User: How does a nanobody grip a surface made mostly of loops, where acidic side chains and exposed backbone mix with a few nonpolar groups? The target is a TlpA family protein disulfide reductase from Propionibacteriales.

Target: MSPVRRHAFRRRAAAAAVVAALAPTACSTSGASSTGDKGYIAGDGAVTVFAEAERDPAPMISGDAVGEGRVALADFTGQVTVLNVWGSWCAPCRAEADDLAAAAAALPDTAFVGLNTRDVESAALAFERAQQTPYRSLFDPSGESLLRFYGLVNPASLPSTVVIDSEGRVAALISGPTTKITLVELVHDIGGDDVSS

Starting nanobody: QLQLVESGGGLVQAGGSMRLSCAASRNTGDLSVGWHRQAPGKQRELVAKIIRSKTWYADSVKGRFTISRDNTKNTVYLQMNSLKVEDTAVYYCAAFDQSRLEGYWGQGTQVTVSS

A model of the two together, with the target as the first chain:
């Protein structure tokens, strides 16, 4: 490692300014922040969008709903599906609940489904009543259904929202709380419903 | 409670056309209604779906199959054109109430495409 750059600059090499101009141009042209401002937020580093060629099939989870009935994710193939991973013990999940409800109302052709994980059913029902949740959730008290998303969803970090395209493939992941605007724009970009008021 | 009855299946030659009907016991207006098929030894697959006015088709049938709804007859149709031997299957009509997570299935109708 020879430090050839010593006191050679005393030589008034004005031509050396040309070499310094080459390095900055490659770094400054891409990722212009003024044009990269999306309608959906990557503000906390939370939103991942998969290009269509890179989308993997979503795990086709199924089982008992919170309350009565059953949930099968495969029943929603043919429409964009929003899968929200939550628990009644999760304060950030409660904080986003109004935005999810508003997004569901704005996207009537999009399926909304919850994955209630590592929870007690009576507490999950109380949460759904308190938040006036407009969609049903798969009951996942053991966390086995959530484990089907290994490598995508971090089970220690809720809420998470998985957007599944009409072909049943994972098209996006939102890690952490979301907003109505973020979710509506994301679903629109993936090819979901027309937005309604 | 919703009952679904499929009809219109049978034997057809390759390149031919057939229309399946799914008669519902009541209005399916805001329900998701789809046609699924199951070939021998294969898993059941969705081939077409209608929700409100929006339609969806699997790539294997796109451009050949058309799903439509007649509200006056409580009936959903699957028009199948340019049929291939690979379209041979039992075809099932299914309706789904997304807000209640309630699903309803017909008994199926056989479609056989001969070469």
């Amino acid at each position: 490692m020879s430090p050839v750059r010593r006191h050679a600059f005393r030589r008034r090499a004005a031509a050396a300014a040309v070499v310094a101009a080459l390095a900055p141009t490659a770094c400054s042209t891409s990722g212009a922040s003024s044009t990269g401002d999306k309608g959906y937020i990557a503000g906390d580093g939370a939103v991942t969008v998969f290009a269509e060629a890179e989308r993997d099939p979503a795990p086709m989870i199924s089982g008992d709903a919170v309350g009565e009935g059953r949930v099968a994710l495969a029943d929603f193939t043919g429409q964009v599906t929003v899968l929200n991973v939550w628990g009644s013990w999760c304060a950030p999940c409660r904080a986003e609940a109004d935005d999810l409800a508003a997004a569901a109302a704005a996207l009537p052709d999009t399926a909304f489904v919850g994955l209630n994980t590592r929870d007690v059913e009576s507490a999950a029902l109380a949460f759904e009543r308190a938040q006036q949740t407009p969609y049903r959730s798969l009951f996942d008290p053991s966390g086995e259904s959530l484990l089907r998303f290994y490598g995508l969803v971090n089970p220690a970090s809720l809420p998470s929202t998985v957007v599944i395209d009409s072909e049943g493939r994972v098209a996006a992941l939102i890690s952490g709380p979301t907003t109505k605007i973020t979710l509506v724009e994301l679903v629109h970009d993936i090819g979901g419903d027309d937005v309604s008021s | 409670q919703l009952q679904l009855v499929e009809s219109g299946g049978g034997l057809v030659q390759a390149g031919g056309s057939m229309r399946l009907s799914c008669a519902a016991s009541r209005n399916t207006g805001d329900l998701s209604v789809g046609w699924h098929r199951q070939a021998p030894g294969k898993q059941r697959e969705l081939v077409a779906k209608i929700i409100r006015s929006k339609t969806w088709y699997a790539d294997s049938v796109k451009g050949r199959f058309t799903i439509s709804r007649d509200n006056t007859k409580n009936t959903v149709y699957l028009q199948m054109n340019s049929l291939k031997v690979e379209d041979t299957a039992v075809y099932y009509c299914a309706a789904f109430d997304q807000s209640r997570l309630e699903g309803y299935w017909g008994q199926g109708t056989q479609v056989t495409v001969s070469s």

Model: It must replace the hydrogen bonds those polar groups make with water while covering the nonpolar patches. All structures here are predicted, and changes in binding come from a computational model's assessment of them, not from measurement. Numbering runs sequentially along each chain, and residues are the binder's unless assigned to the target.

User: What does Gly103 to Ser do in CDR3?

Model: It is predicted to be beneficial and becomes the current lead. Neither residue touches the target consistently, and Lys49 loses contacts with target Gly78 and Gln79, so the interface doesn't explain the gain.

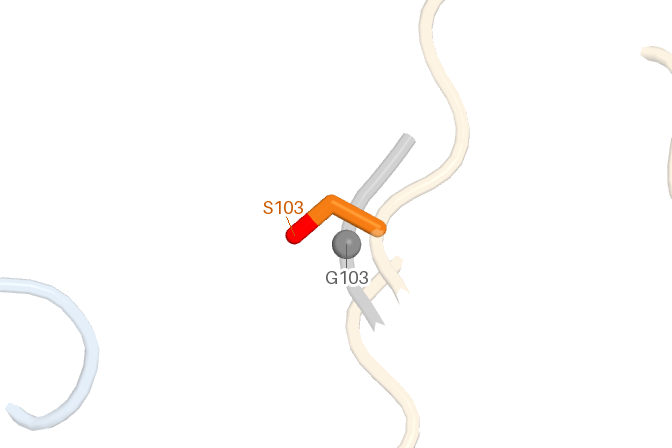
Gly103 to Ser, with old in gray and new in orange; target residues, blue elsewhere, are too distant to appear. Only one of the repeated predictions is pictured each time, with dashes for its possible hydrogen bonds; only those that persist from model to model count as bonds in the text.

User: And Arg52 to Tyr in CDR2, with Ser99 to Trp in CDR3?

Model: The pair is predicted to be strongly beneficial, and both carry forward. Tyr52 still rests against target Pro108 and Asp109 but gives up arginine's salt bridge. Where Ser99 only grazes target Arg136, the broad Trp99 ring covers target Pro134 and Tyr135. This round alone cannot divide the credit.

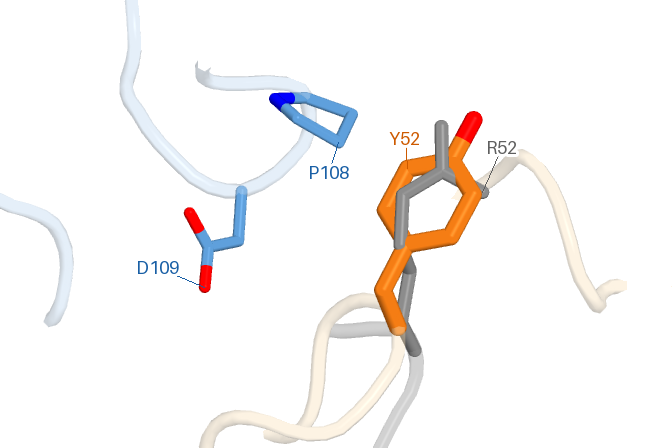
Arg52 to Tyr beside target Pro108 and Asp109.

User: What about Ser103 to Lys?

Model: The prediction is neutral, so serine stays. The longer, positive side chain reaches target Asp75 to form a salt bridge, perhaps only repaying the cost of shedding water.

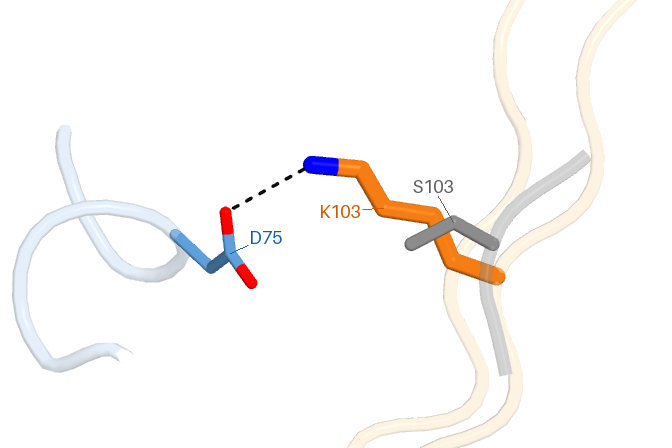
Ser103 to Lys near target Asp75.

User: Suppose Tyr52 goes back to Arg?

Model: That is predicted to be neutral, and the current lead keeps tyrosine. The salt bridge to target Asp109 returns, while Ile51 loses contact with that residue. Since either side chain serves at 52, Trp99 probably accounts for the earlier large gain.

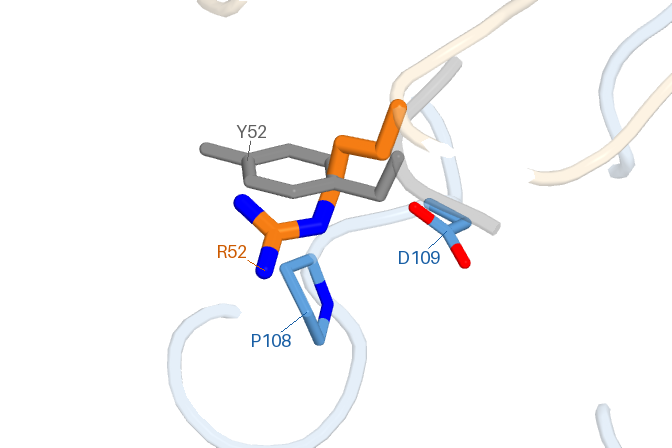
Tyr52 to Arg beside target Pro108 and Asp109.

User: How do Lys49 to His in CDR2 and Phe96 to Val in CDR3 fare?

Model: Together they are predicted to be strongly deleterious and are dropped. Lys49 hydrogen bonds to target Gln79 and the backbone of target Asp75 and Thr77, while Phe96 lies against target Asp75 and Phe76. The mutant docks differently, with His49 at target Ala101, Ala102 and Ala105, and Val96 at target Pro108. Either mutation could be responsible.

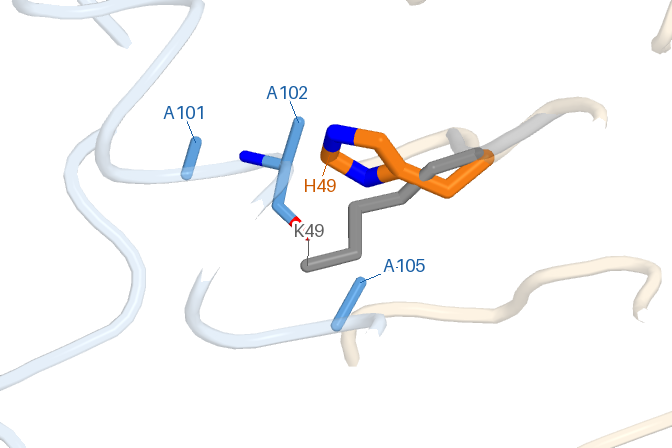
Lys49 to His near target Ala101, Ala102 and Ala105, with the old binder overlaid on the new pose.

User: And Thr28 to Ile in CDR1?

Model: It is predicted to be neutral and isn't kept. Neither side chain makes lasting contact, so the added hydrophobic surface apparently has nothing to cover.

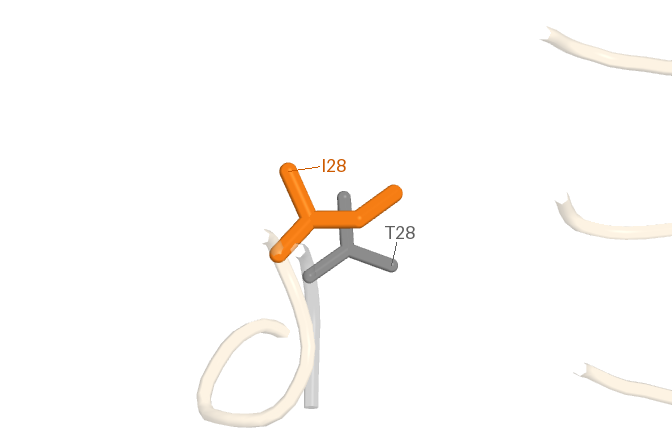
Thr28 to Ile, with no target residue close enough to show.

User: What happens with Tyr52 to Thr plus Ser103 to Lys?

Model: This combination is predicted to be beneficial and becomes the current lead. Thr52 keeps tyrosine's contact with target Pro108 and adds a hydrogen bond to its backbone. Target Asp109 now bonds to the backbone of binder residues 52 to 54 and the Ser53 side chain, while Lys103 pairs with target Asp75. Lysine alone is neutral, so threonine seems to make the difference, possibly in concert with it, by letting the loop settle closer.

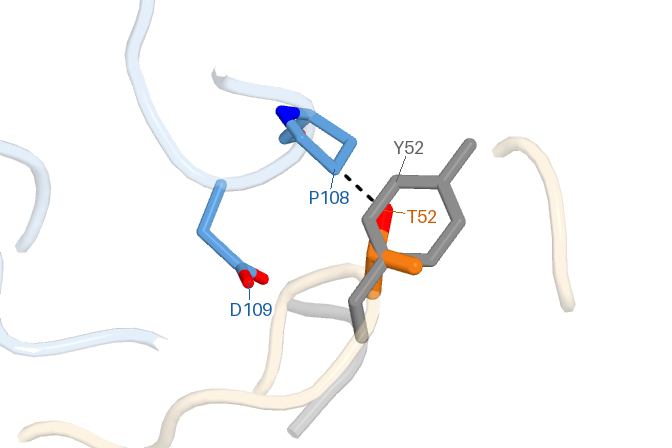
Tyr52 to Thr beside target Pro108 and Asp109.

User: What does Ser53 to Gly do in that loop?

Model: Its predicted effect is neutral, and serine remains. Glycine keeps the backbone bond to target Asp109, but the hydroxyl's bond disappears, as do some contacts from Thr52 and Lys54. The complete network appears dispensable.

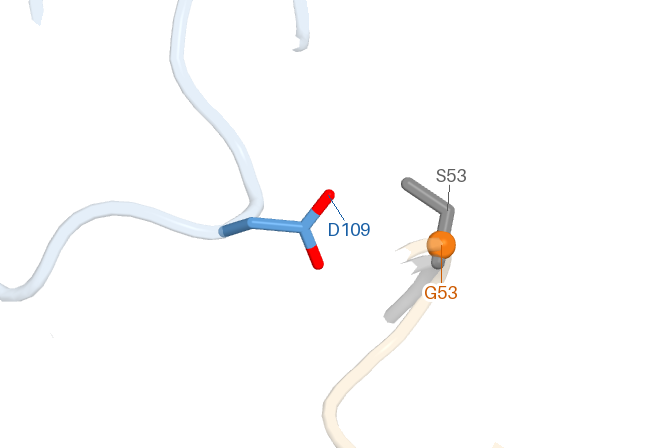
Ser53 to Gly next to target Asp109.

User: And Ile51 to Leu with Trp99 to Ser?

Model: The pair is predicted to be neutral, so neither is adopted. Leucine meets target Gln79 and Asp109 as isoleucine does. Ser99 retains a backbone hydrogen bond to target Arg136 but loses the ring's packing against target residues 134 to 136. Given tryptophan's earlier benefit, this is surprising, and the contacts don't explain it.

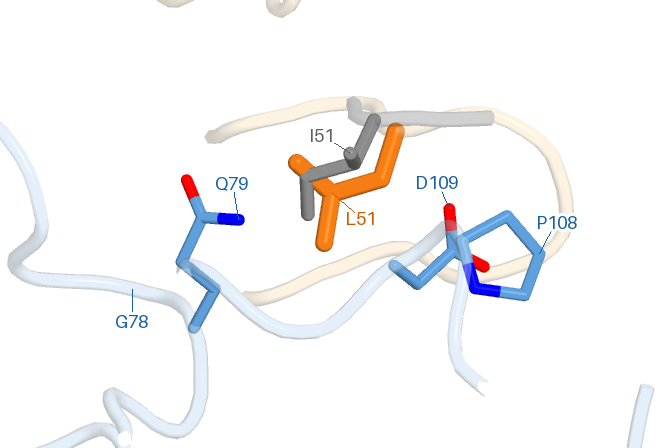
Ile51 to Leu among target Gly78, Gln79, Pro108 and Asp109.

User: What about Lys49 to Tyr with Thr52 to Tyr?

Model: This round is predicted to be strongly deleterious, leaving the current lead in place. The variant cannot be placed reliably, so its contacts are unknown. Earlier leads tolerate Tyr52, which points suspicion at losing Lys49 and its bonds to the target backbone.

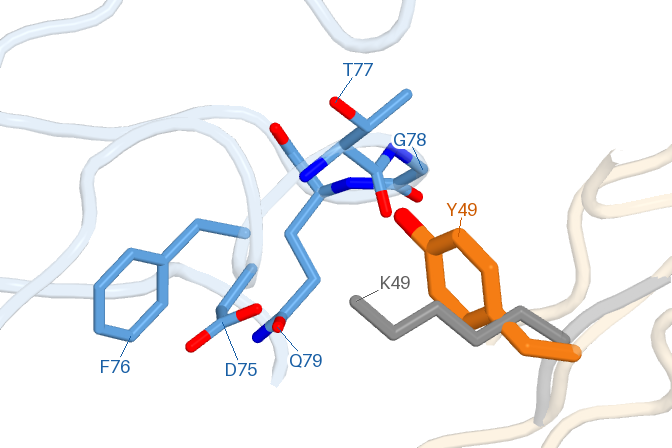
Lys49 to Tyr, overlaid on the earlier pose beside target residues Asp75 to Gln79.

User: And Lys49 to His by itself?

Model: Alone, it is predicted to be strongly deleterious and is discarded. No dependable binding arrangement emerges. Lysine's flexible chain ends in an ammonium group that can serve target Asp75, Thr77 and Gln79 at once. A rigid histidine or tyrosine ring probably cannot reproduce that geometry.

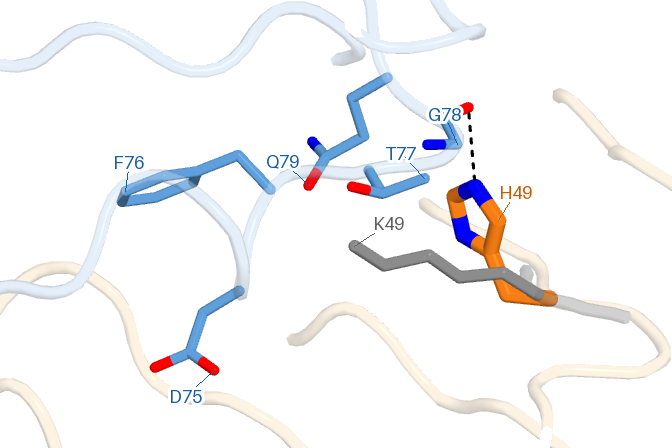
Lys49 to His beside target residues Asp75 to Gln79.

User: How does Ser53 to His compare with the current lead?

Model: It is predicted to be neutral and isn't carried forward. Like serine, histidine bonds to target Asp109 through both backbone and side chain, suggesting room for bulk but no reward for it.

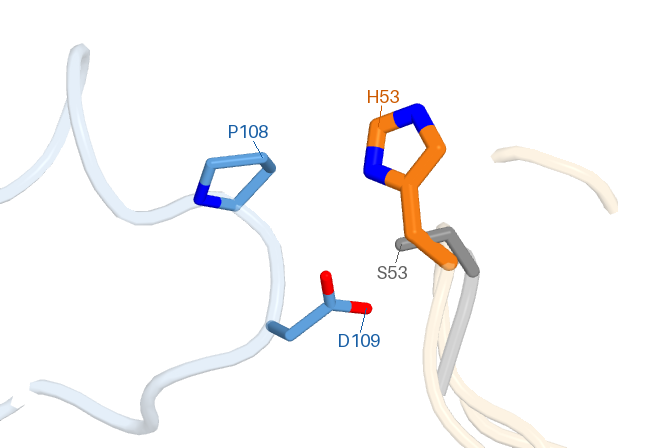
Ser53 to His near target Pro108 and Asp109.

User: What of Thr52 to Met with Trp56 to Gln, both in CDR2?

Model: The prediction is strongly deleterious, and both are dropped. In the current lead, Thr52 bonds to target Pro108, while Trp56 covers target Gly78 and Glu167 and hydrogen bonds to the latter. The variant lacks both hydroxyl and ring, but its placement is too uncertain to assign contacts or blame.

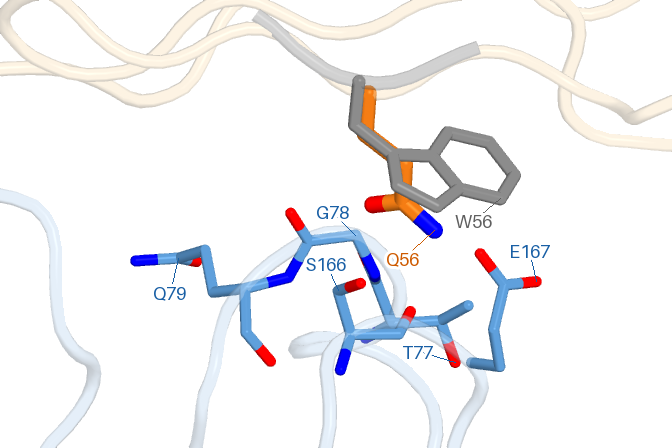
Trp56 to Gln, overlaid on the earlier pose near target Gly78, Ser166 and Glu167.

User: And Ser53 to Asp?

Model: A neutral result is predicted, so Ser53 stays. Aspartate hardly reaches target Asp109, as might be expected of like charges, and the loop's backbone bonds to that residue vanish. A new hydrogen bond to it from Thr52 may compensate.

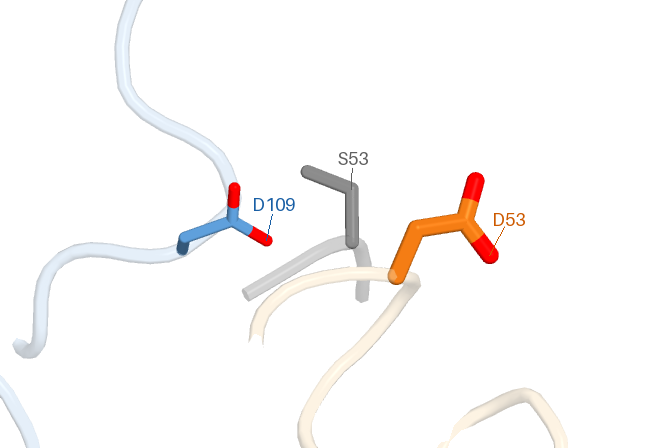
Ser53 to Asp next to target Asp109.

User: What does Trp56 to Ser do?

Model: It is predicted to be deleterious and is set aside. Serine bonds to the backbone of target Gly78 but loses hold of target Glu167. The binder's Asp59 now lies near that like charge, and Lys49 loses its bond to target Gln79. A small hydroxyl seems a poor substitute for the indole ring.

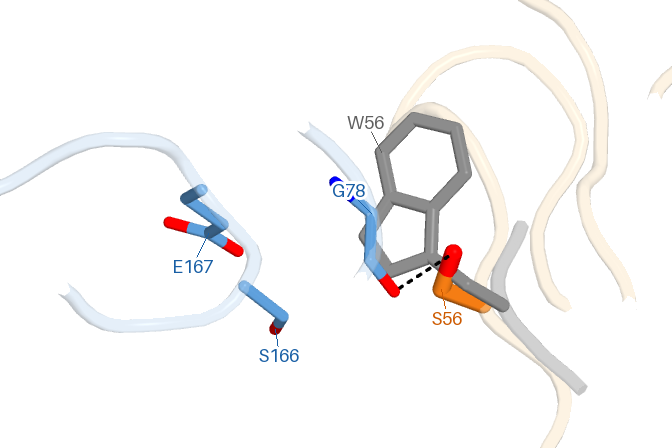
Trp56 to Ser with target Gly78, Ser166 and Glu167.

User: And Trp56 to Thr?

Model: This mutation is predicted to be strongly deleterious, so tryptophan stays. Threonine gains and loses the same contacts as serine, again implicating the missing ring. Those contacts don't reveal why its penalty is larger.

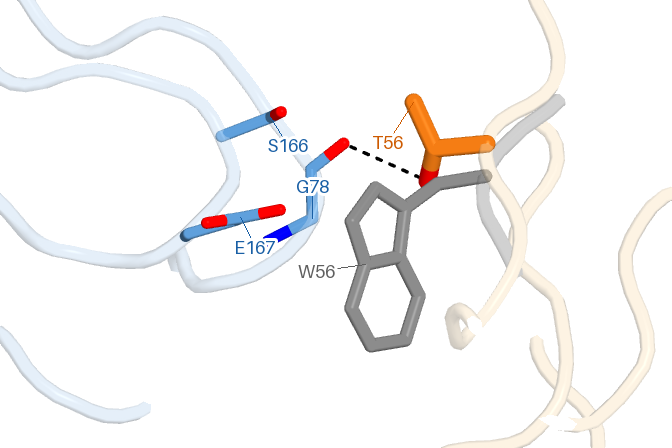
Trp56 to Thr with target Gly78, Ser166 and Glu167.

User: What about Trp99 to Ser with Lys103 to Ser?

Model: Together they are predicted to be strongly deleterious, and neither is kept. The serines merely brush target Arg136 and Asp75, forfeiting the ring's packing and the salt bridge, and CDR2 loses contacts with target Pro108 and Asp109. Ser99 is tolerated alongside Leu51 and Lys103, so Trp99 and Lys103 may back each other up, although Leu51 clouds that comparison.

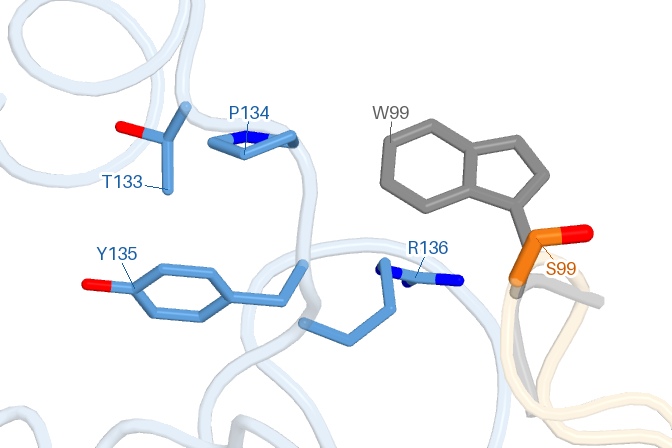
Trp99 to Ser beside target Thr133, Pro134, Tyr135 and Arg136.

User: Which design comes out best overall?

Model: The one carrying Arg52 to Thr, Ser99 to Trp and Gly103 to Lys. It is predicted to bind far better than the starting nanobody, with a confidently modelled interface.

Final nanobody: QLQLVESGGGLVQAGGSMRLSCAASRNTGDLSVGWHRQAPGKQRELVAKIITSKTWYADSVKGRFTISRDNTKNTVYLQMNSLKVEDTAVYYCAAFDQWRLEKYWGQGTQVTVSS

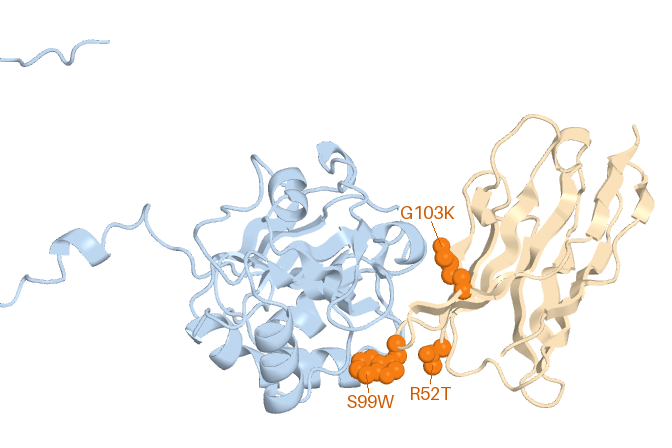
The final complex, with the target pale blue, the binder pale orange and the mutated side chains as orange spheres.

User: So what does this target want from a binder?

Model: The predictions favor lysine at 49, donating hydrogen bonds around target Asp75 to Gln79, and tryptophan at 56, spanning target Gly78 and Glu167. They also favor a large aromatic at 99 against target Pro134 to Arg136, and a small hydroxyl side chain at 52 by target Pro108, combined with lysine at 103 facing target Asp75. Phe96 contacts target Phe76 but is never tested alone, while positions 28 and 53 appear tolerant. The predictions argue against rings at 49, small polar residues at 56, and removing Trp99 and Lys103 together.